The target was a DUF4279 domain-containing protein from Bacteroidales.

Target sequence: MKKYIYNLQISCSAEEQLDEVSKLLRIEPTKRIGNIWCLEVEETESDEYFDFVDYFLSILEGKFALLELIGVAKSDINIWFLYQYEGQCNIEFSANDLKLLGTSGVRLCISCWPSG

Starting nanobody (VHH), numbered sequentially along its chain: QVQLVETGGGLVQAGGSLRLSCAASGRAISSLAVAWFRQAPGTEREFVALIFGKSATIYADSVKGRFVISRDNDKNMAYLQMNSLKSEDTAIYYCGAVEKLDSTLALSVEGYDYWGQGTQVTVSS

Predicted starting complex, target first:
Amino acid sequence: MKKYIYNLQISCSAEEQLDEVSKLLRIEPTKRIGNIWCLEVEETESDEYFDFVDYFLSILEGKFALLELIGVAKSDINIWFLYQYEGQCNIEFSANDLKLLGTSGVRLCISCWPSG
Amino acid sequence: QVQLVETGGGLVQAGGSLRLSCAASGRAISSLAVAWFRQAPGTEREFVALIFGKSATIYADSVKGRFVISRDNDKNMAYLQMNSLKSEDTAIYYCGAVEKLDSTLALSVEGYDYWGQGTQVTVSS
């Protein structure tokens, strides 16, 4: 069974920043990994993976300057695609998603490994 | 207009399982983001799980690994399979839905336009 995990991760220097990030983004994290604010989306049994680039960037839209004011730089923000594959690992990004990522300056991280 | 009706609540012993159902009418459930929220006495509704897009899901940390949200497009139903139930899972469970999910309101009651009446889940020790 294929499983895709998509994370918006924001590395904070203190626990108080996690609460400030939630307040600025107007959404609570689904988990906290030490001082990493994490919103996790999962997907299984799909022929196409979820458009997580657009989804996560829409949450960040207009917030970069405010995040910097509380000590969160763009370099502290990572979008993760975690993919456990069966057989061949094929990953596609639309031209629009690549443009959104490039314009935003947010890092995309990919981690994939074989099942089993 | 979308109508939602929850069923499947009841009394269950800790460690047990229960499956909640949310029947949708008025729109195809495949075109809706569907979430479960719950409310224990004296608290506000809190987010439990969301299914949206084709098959993307988000879970509250407190239920991750124990609960599974799903949709059955043929029956126009959404489900919440609840396993390894704990006494703190005792609450009224509500299914909510929206046609266009606002990404910042995905985990908030304000993000959902349609609601069912709720179904009681009571977990005894």
């Amino acid at each position: 069974m294929k499983k895709y995990i998509y994370n918006l991760q924001i590395s904070c220097s203190a626990e108080e920043q996690l609460d400030e990030v939630s307040k600025l983004l107007r959404i609570e994290p689904t988990k906290r990994i030490g001082n990493i604010w994490c919103l996790e989306v999962e997907e299984t049994e799909s022929d196409e993976y979820f458009d997580f680039v657009d989804y996560f960037l829409s949450i960040l839209e207009g917030k970069f300057a405010l995040l910097e004011l509380i000590g969160v730089a763009k370099s502290d923000i990572n979008i993760w695609f975690l993919y456990q594959y069966e057989g061949q690992c094929n990953i596609e990004f639309s031209a629009n998603d690549l443009k959104l990522l490039g314009t935003s300056g947010v890092r995309l991280c990919i981690s994939c490994w074989p099942s089993g | 207009q979308v109508q939602l009706v929850e069923t499947g609540g009841g009394l269950v012993q800790a460690g047990g399982s229960l499956r909640l159902s949310c029947a949708a009418s008025g729109r195809a459930i495949s075109s809706l983001a569907v979430a479960w929220f719950r409310q224990a006495p004296g608290t506000e509704r809190e987010f439990v799980a969301l299914i949206f897009g084709k098959s993307a899901t988000i879970y509250a940390d407190s239920v991750k690994g124990r609960f599974v949200i799903s949709r059955d497009n043929d029956k126009n139903m959404a489900y919440l399979q609840m396993n390894s139930l704990k006494s703190e899972d005792t609450a009224i469970y509500y299914c909510g839905a929206v046609e266009k999910l606002d990404s910042t309101l995905a985990l908030s009651v304000e993000g959902y336009d349609y609601w069912g009446q709720g179904t009681q889940v009571t977990v005894s020790s």

All structures and effects on binding were computed rather than measured.

## Trial 1: F52L

The mutation F52L, in the binder's CDR2, was predicted to impair binding. Phenylalanine had rested against target V41, F50 and Y55, whereas leucine reached only F50 and Y55, and binder S55 lost its hydrogen bond to the target's T44 backbone. The smaller side chain probably filled this hydrophobic patch less well. The starting design remained the running best.

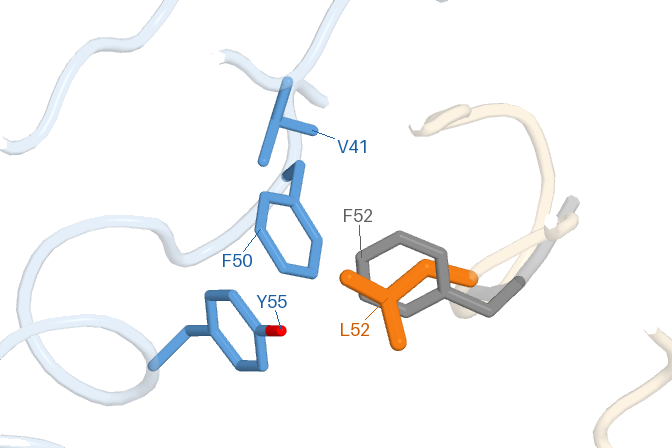
F52L beside target V41, F50 and Y55, with the old side chain in gray, the new one in orange and target residues in blue. In every panel, a dashed line is a polar contact in that particular model; the text counts only contacts that most of the models share.

## Trial 2: D102P

Predicted affinity rose with D102P in CDR3, and this variant became the running best. Neither residue made lasting contact with the target. Binder S103 gained a backbone hydrogen bond to target Y55 but left target I59, and binder S55 lost its bond to the target's T44 backbone. Proline restricts backbone rotation, so it may have acted indirectly by shaping the loop.

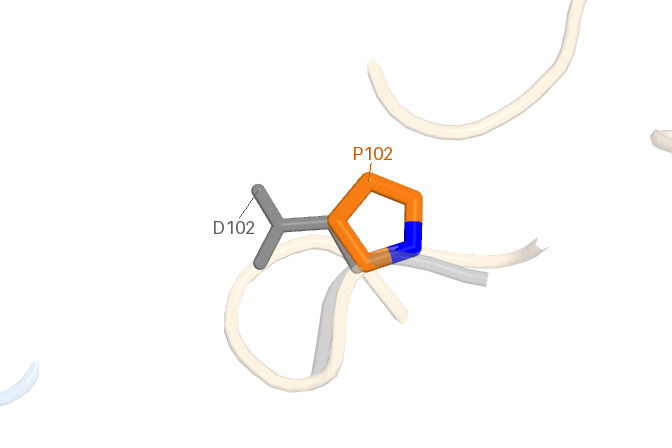
D102P, with no target residue near enough to be drawn.

## Trial 3: F52M and T57G

Together, F52M and T57G were predicted to impair binding severely and were discarded. The variant could not be placed reliably on the target, so its contacts were unknown. Previously, binder F52 had covered target V41, F50 and Y55, while binder T57 had hydrogen-bonded to the backbone of target E42. Losing the ring, loosening the backbone with glycine, or both could have been responsible.

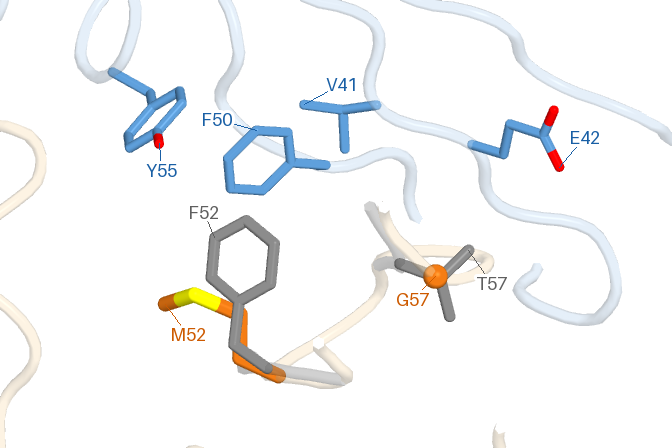
F52M and T57G superimposed on the earlier design's pose, with target V41, E42, F50 and Y55.

## Trial 4: S55R and S103Y

With S55R and S103Y, predicted affinity fell sharply, and neither was kept. Arginine exchanged the serine's hydrogen bond to target E43 for one to the backbone of target E45. Binder Y103 still lay against target Y55 but lacked the hydrogen bonds that S103 had made to target Y55 and S58. Either bulky replacement may have disturbed a close polar fit.

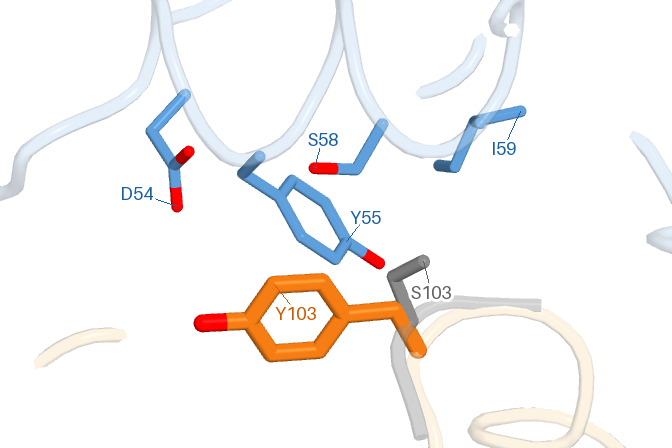
S103Y with target D54, Y55, S58 and I59.

## Trial 5: A106S

A106S in CDR3 was predicted to improve binding and joined D102P in the running best. Alanine had only grazed target Y55, whereas serine packed against it and formed a hydrogen bond, a plausible source of the gain. Binder S55 and A56 also gained backbone hydrogen bonds to target E43, and binder I58 reached target Y55. In exchange, binder S103 lost its backbone bond to target Y55, and binder T104 its packing against target I59.

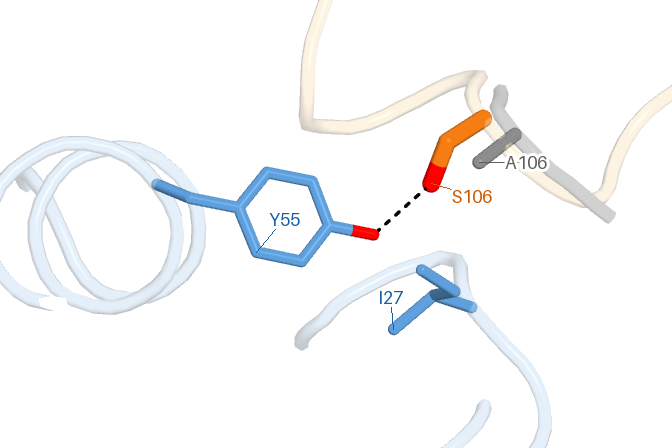
A106S with target I27 and Y55.

## Trial 6: S103E

Predicted affinity fell with S103E, so serine was retained. Glutamate lay against target Y55 and S58, but it lost the hydrogen bond to S58 and brought a negative charge near target D54. Repulsion between the carboxylates probably added to the cost of the missing bond.

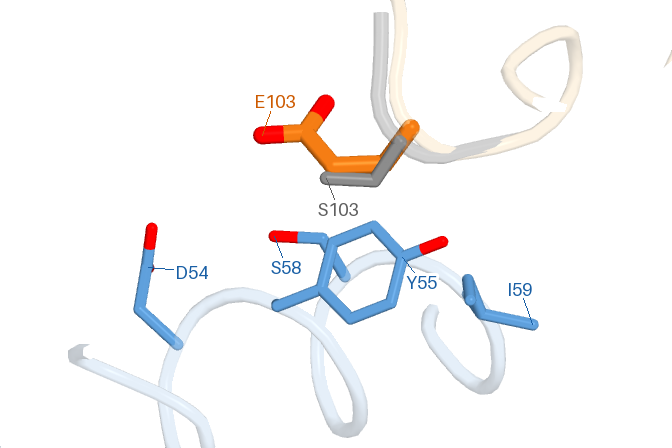
S103E among target D54, Y55, S58 and I59.

## Trial 7: K54S and L107I

The pair K54S and L107I lowered predicted affinity greatly and was dropped. Binder K54 had formed a salt bridge with target E48, while serine merely brushed target E43 and S46. Isoleucine at 107 kept the contact with target I27 and added E28. Elsewhere, binder K64 gained a salt bridge to target E42, and binder I58 left target Y55. The lost bridge to E48 was a plausible cause, although the mutations were not tested separately.

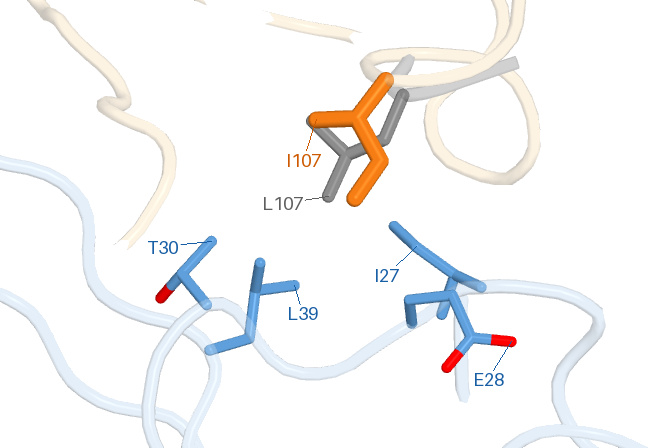
L107I with target I27, E28, T30 and L39.

## Trial 8: S106M

S106M was predicted to impair binding strongly, leaving the running best unchanged. Methionine touched target I27 and Y55 but gave up the hydrogen bond to Y55, and binder I58 also lost contact with that tyrosine. Since serine had outperformed alanine too, this position appeared to favor a small hydroxyl-bearing side chain over hydrophobic surface.

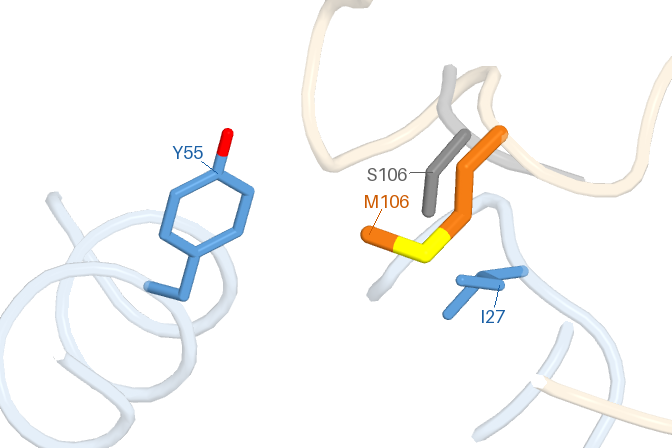
S106M beside target I27 and Y55.

## Trial 9: S31K and Y59R

Predicted affinity rose when S31K and Y59R were introduced, and both entered the running best. Binder position 31, in CDR1, had no persistent target contact before or after. In CDR2, tyrosine had only skimmed target T30 and E42, whereas arginine formed a salt bridge with E42, and neighboring binder I58 gained contact with target T30. The new charge pair offered the more direct explanation, but this trial alone could not assign the credit.

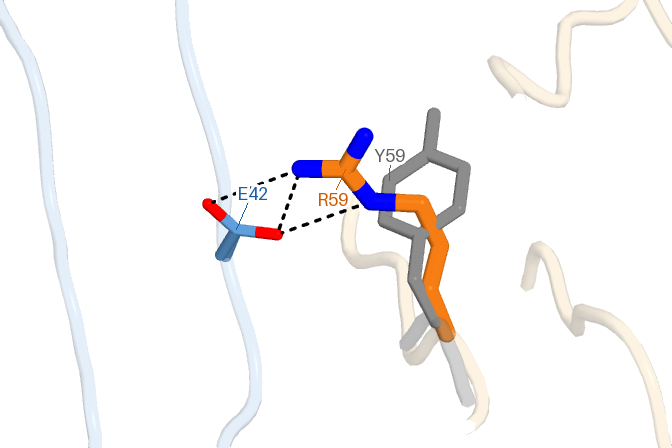
Y59R with target E42.

## Trial 10: L107V

L107V caused a large fall in predicted affinity and was not adopted. In the running best, leucine lightly touched target I27, E28, T30, L39 and Y55, while the shorter valine settled against I27 alone. Leucine's reach across this surface may have mattered more than any of its faint contacts suggested.

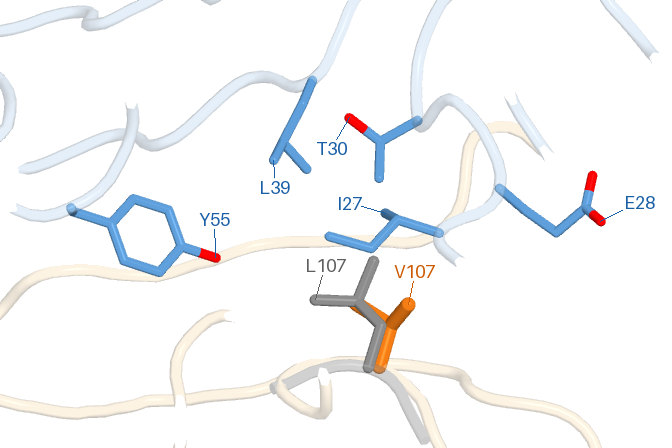
L107V among target I27, E28, T30, L39 and Y55.

## Trial 11: T57I

Predicted affinity was essentially unchanged by T57I, and the running best kept threonine. Isoleucine preserved the backbone-to-backbone hydrogen bond with target E42 but lacked the hydroxyl that had also bonded to that backbone. This suggested that position 57 contributed mainly through its main chain.

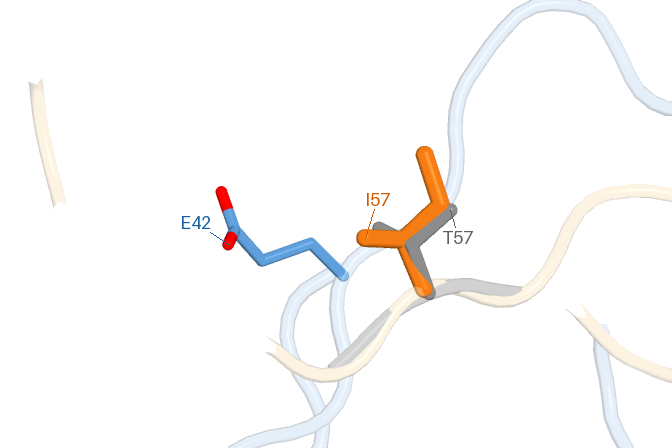
T57I beside target E42.

## Trial 12: R59Y

The reversion R59Y was predicted to impair binding, so arginine stayed. Tyrosine replaced the salt bridge to target E42 with glancing contacts, and binder I58 and K64 lost their interactions with target T30. Renewed contacts from binder S103 and T104 to target S58 and I59 evidently did not compensate. Because binder K31 remained in place, this trial isolated a benefit from arginine at 59.

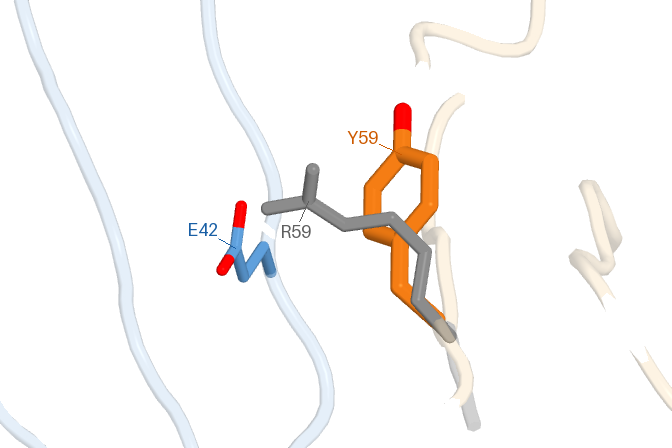
R59Y with target E42.

## Trial 13: R59Q and S108F

Combining R59Q with S108F made predicted affinity fall steeply, and both were rejected. Neutral glutamine lost the salt bridge and only brushed target T30 and E42. Phenylalanine at 108 lay against target R26 and I27, where serine had scarcely reached R26. The missing charge pair probably contributed, as in the preceding trial, but the added ring may have carried its own cost.

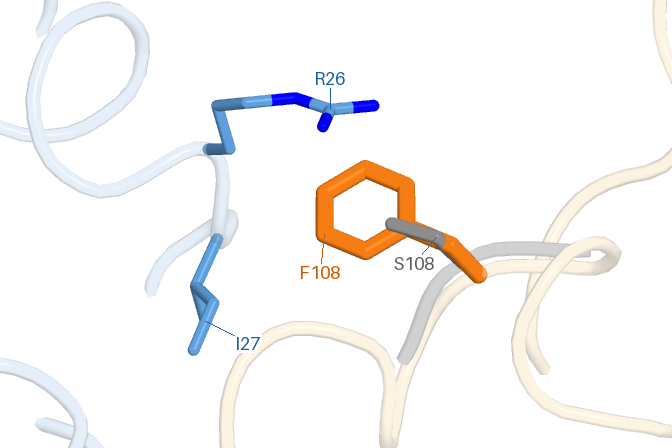
S108F with target R26 and I27.

## Trial 14: S55N and I58F

S55N with I58F was predicted to impair binding greatly and was not carried forward. No dependable model of the complex emerged. In the running best, binder S55 hydrogen-bonded to target E43 and the T44 backbone, and binder I58 nestled among target T30, L39, V41 and Y55. Either site may have lacked room for a larger residue, though there were no new contacts to confirm this.

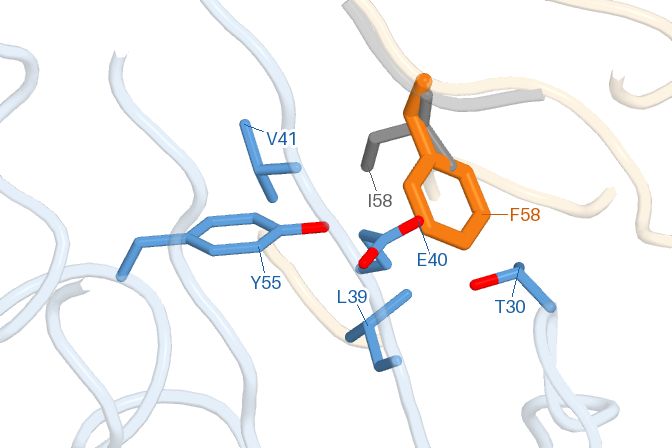
I58F superimposed on the earlier design's pose, with target T30, L39, E40, V41 and Y55.

## Trial 15: F52R and T104A

Predicted affinity fell far below that of the running best with F52R and T104A, which were set aside. Like leucine earlier, arginine at 52 retained target F50 and Y55 but lost V41, and it also placed a charge on a hydrophobic patch. Binder position 104 made only marginal contacts as either residue. In the framework, binder D61 gained a backbone bond with target T30, while binder K64 lost its own and approached the like-charged target K31. Loss of the aromatic ring was a likely contributor, although T104A could not be excluded.

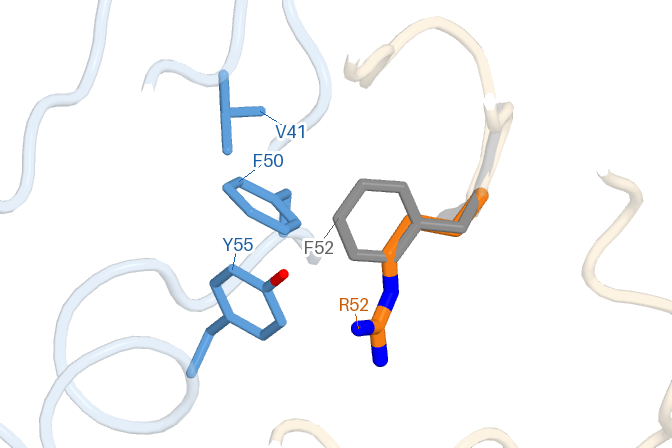
F52R with target V41, F50 and Y55.

## Trial 16: A56S

A56S in CDR2 was predicted to impair binding substantially, and alanine was kept. Alanine had packed against target F50 while its backbone bonded to target E43. Serine made a side-chain hydrogen bond to E43 instead and lost the F50 contact, and binder I58 parted from target Y55. The hydroxyl that had helped at 106 seemed here to disrupt a snug nonpolar contact.

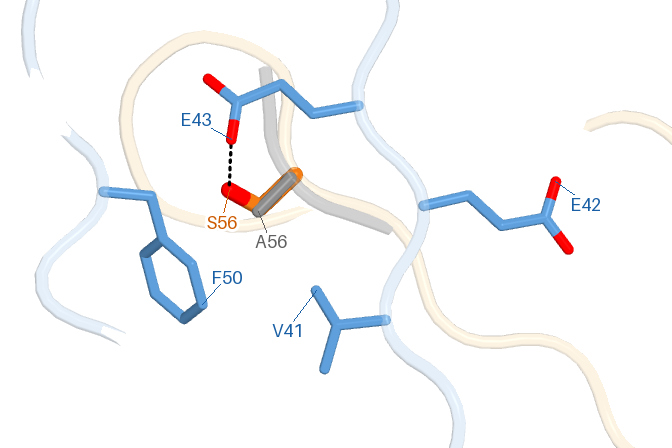
A56S with target V41, E42, E43 and F50.

## Trial 17: A28S and T104P

With A28S and T104P, predicted affinity fell sharply, and the running best stood. Binder position 28 had no stable target contact in either form. Proline at 104 grazed target L25, R26 and I27 but no longer S58 or I59. Further away, binder F52 and I58 both lost contact with target Y55, and I58 also left target T30. Proline may have reshaped CDR3 and shifted the wider interface, although its effect was not separated from that of A28S.

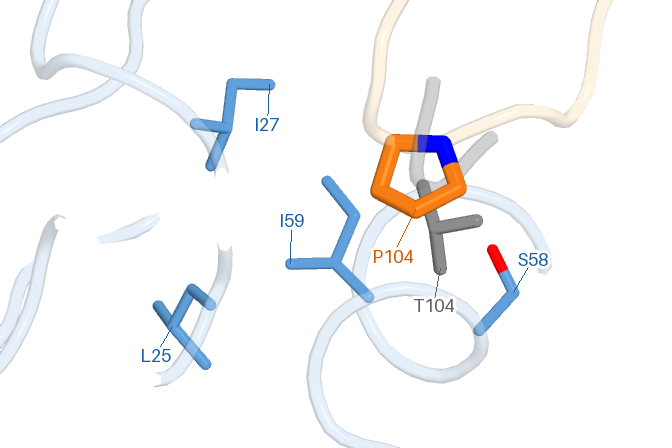
T104P with target L25, I27, S58 and I59.

## The final design and the target's preferences

The best design overall came from trial 9 and carried S31K, Y59R, D102P and A106S. Its predicted affinity was far higher than that of the starting nanobody, and its interface was modelled with confidence.

Final sequence: QVQLVETGGGLVQAGGSLRLSCAASGRAISKLAVAWFRQAPGTEREFVALIFGKSATIRADSVKGRFVISRDNDKNMAYLQMNSLKSEDTAIYYCGAVEKLPSTLSLSVEGYDYWGQGTQVTVSS

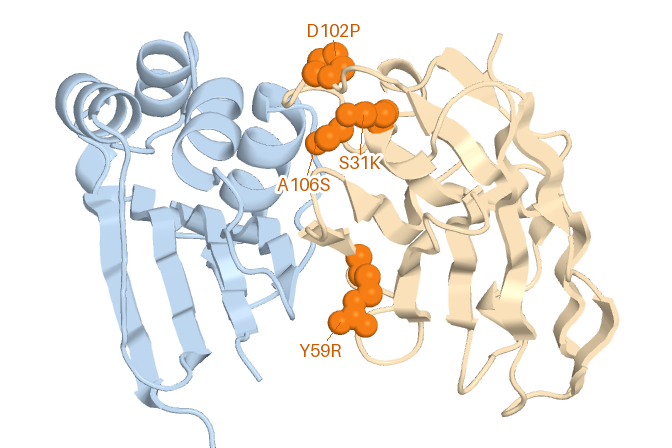
The final complex, with the target in pale blue, the binder in pale orange and the side chains changed by S31K, Y59R, D102P and A106S as orange spheres.

The predictions favored a binder whose CDR2 ran along the target's strand from L39 to T44. Hydrophobic packing came from an aromatic F52 over target V41, F50 and Y55, a small A56 against target F50, and an aliphatic I58 among target T30, L39, V41 and Y55. Binder residues 55 to 57 supplied hydrogen bonds to the strand, with isoleucine tolerated at 57. Positive side chains matched the target's glutamates, with binder K54, R59 and K64 pairing with E48, E42 and E40 respectively, although only R59 was tested alone.

In CDR3, the predictions favored serines at 103 and 106 beside target Y55, leucine over valine at 107, and proline at the noncontacting position 102. They argued against replacing the ring at 52, adding a hydroxyl at 56, removing the charge at 59, placing an acid at 103 near target D54, or trading the hydrogen bond at 106 for hydrophobic bulk.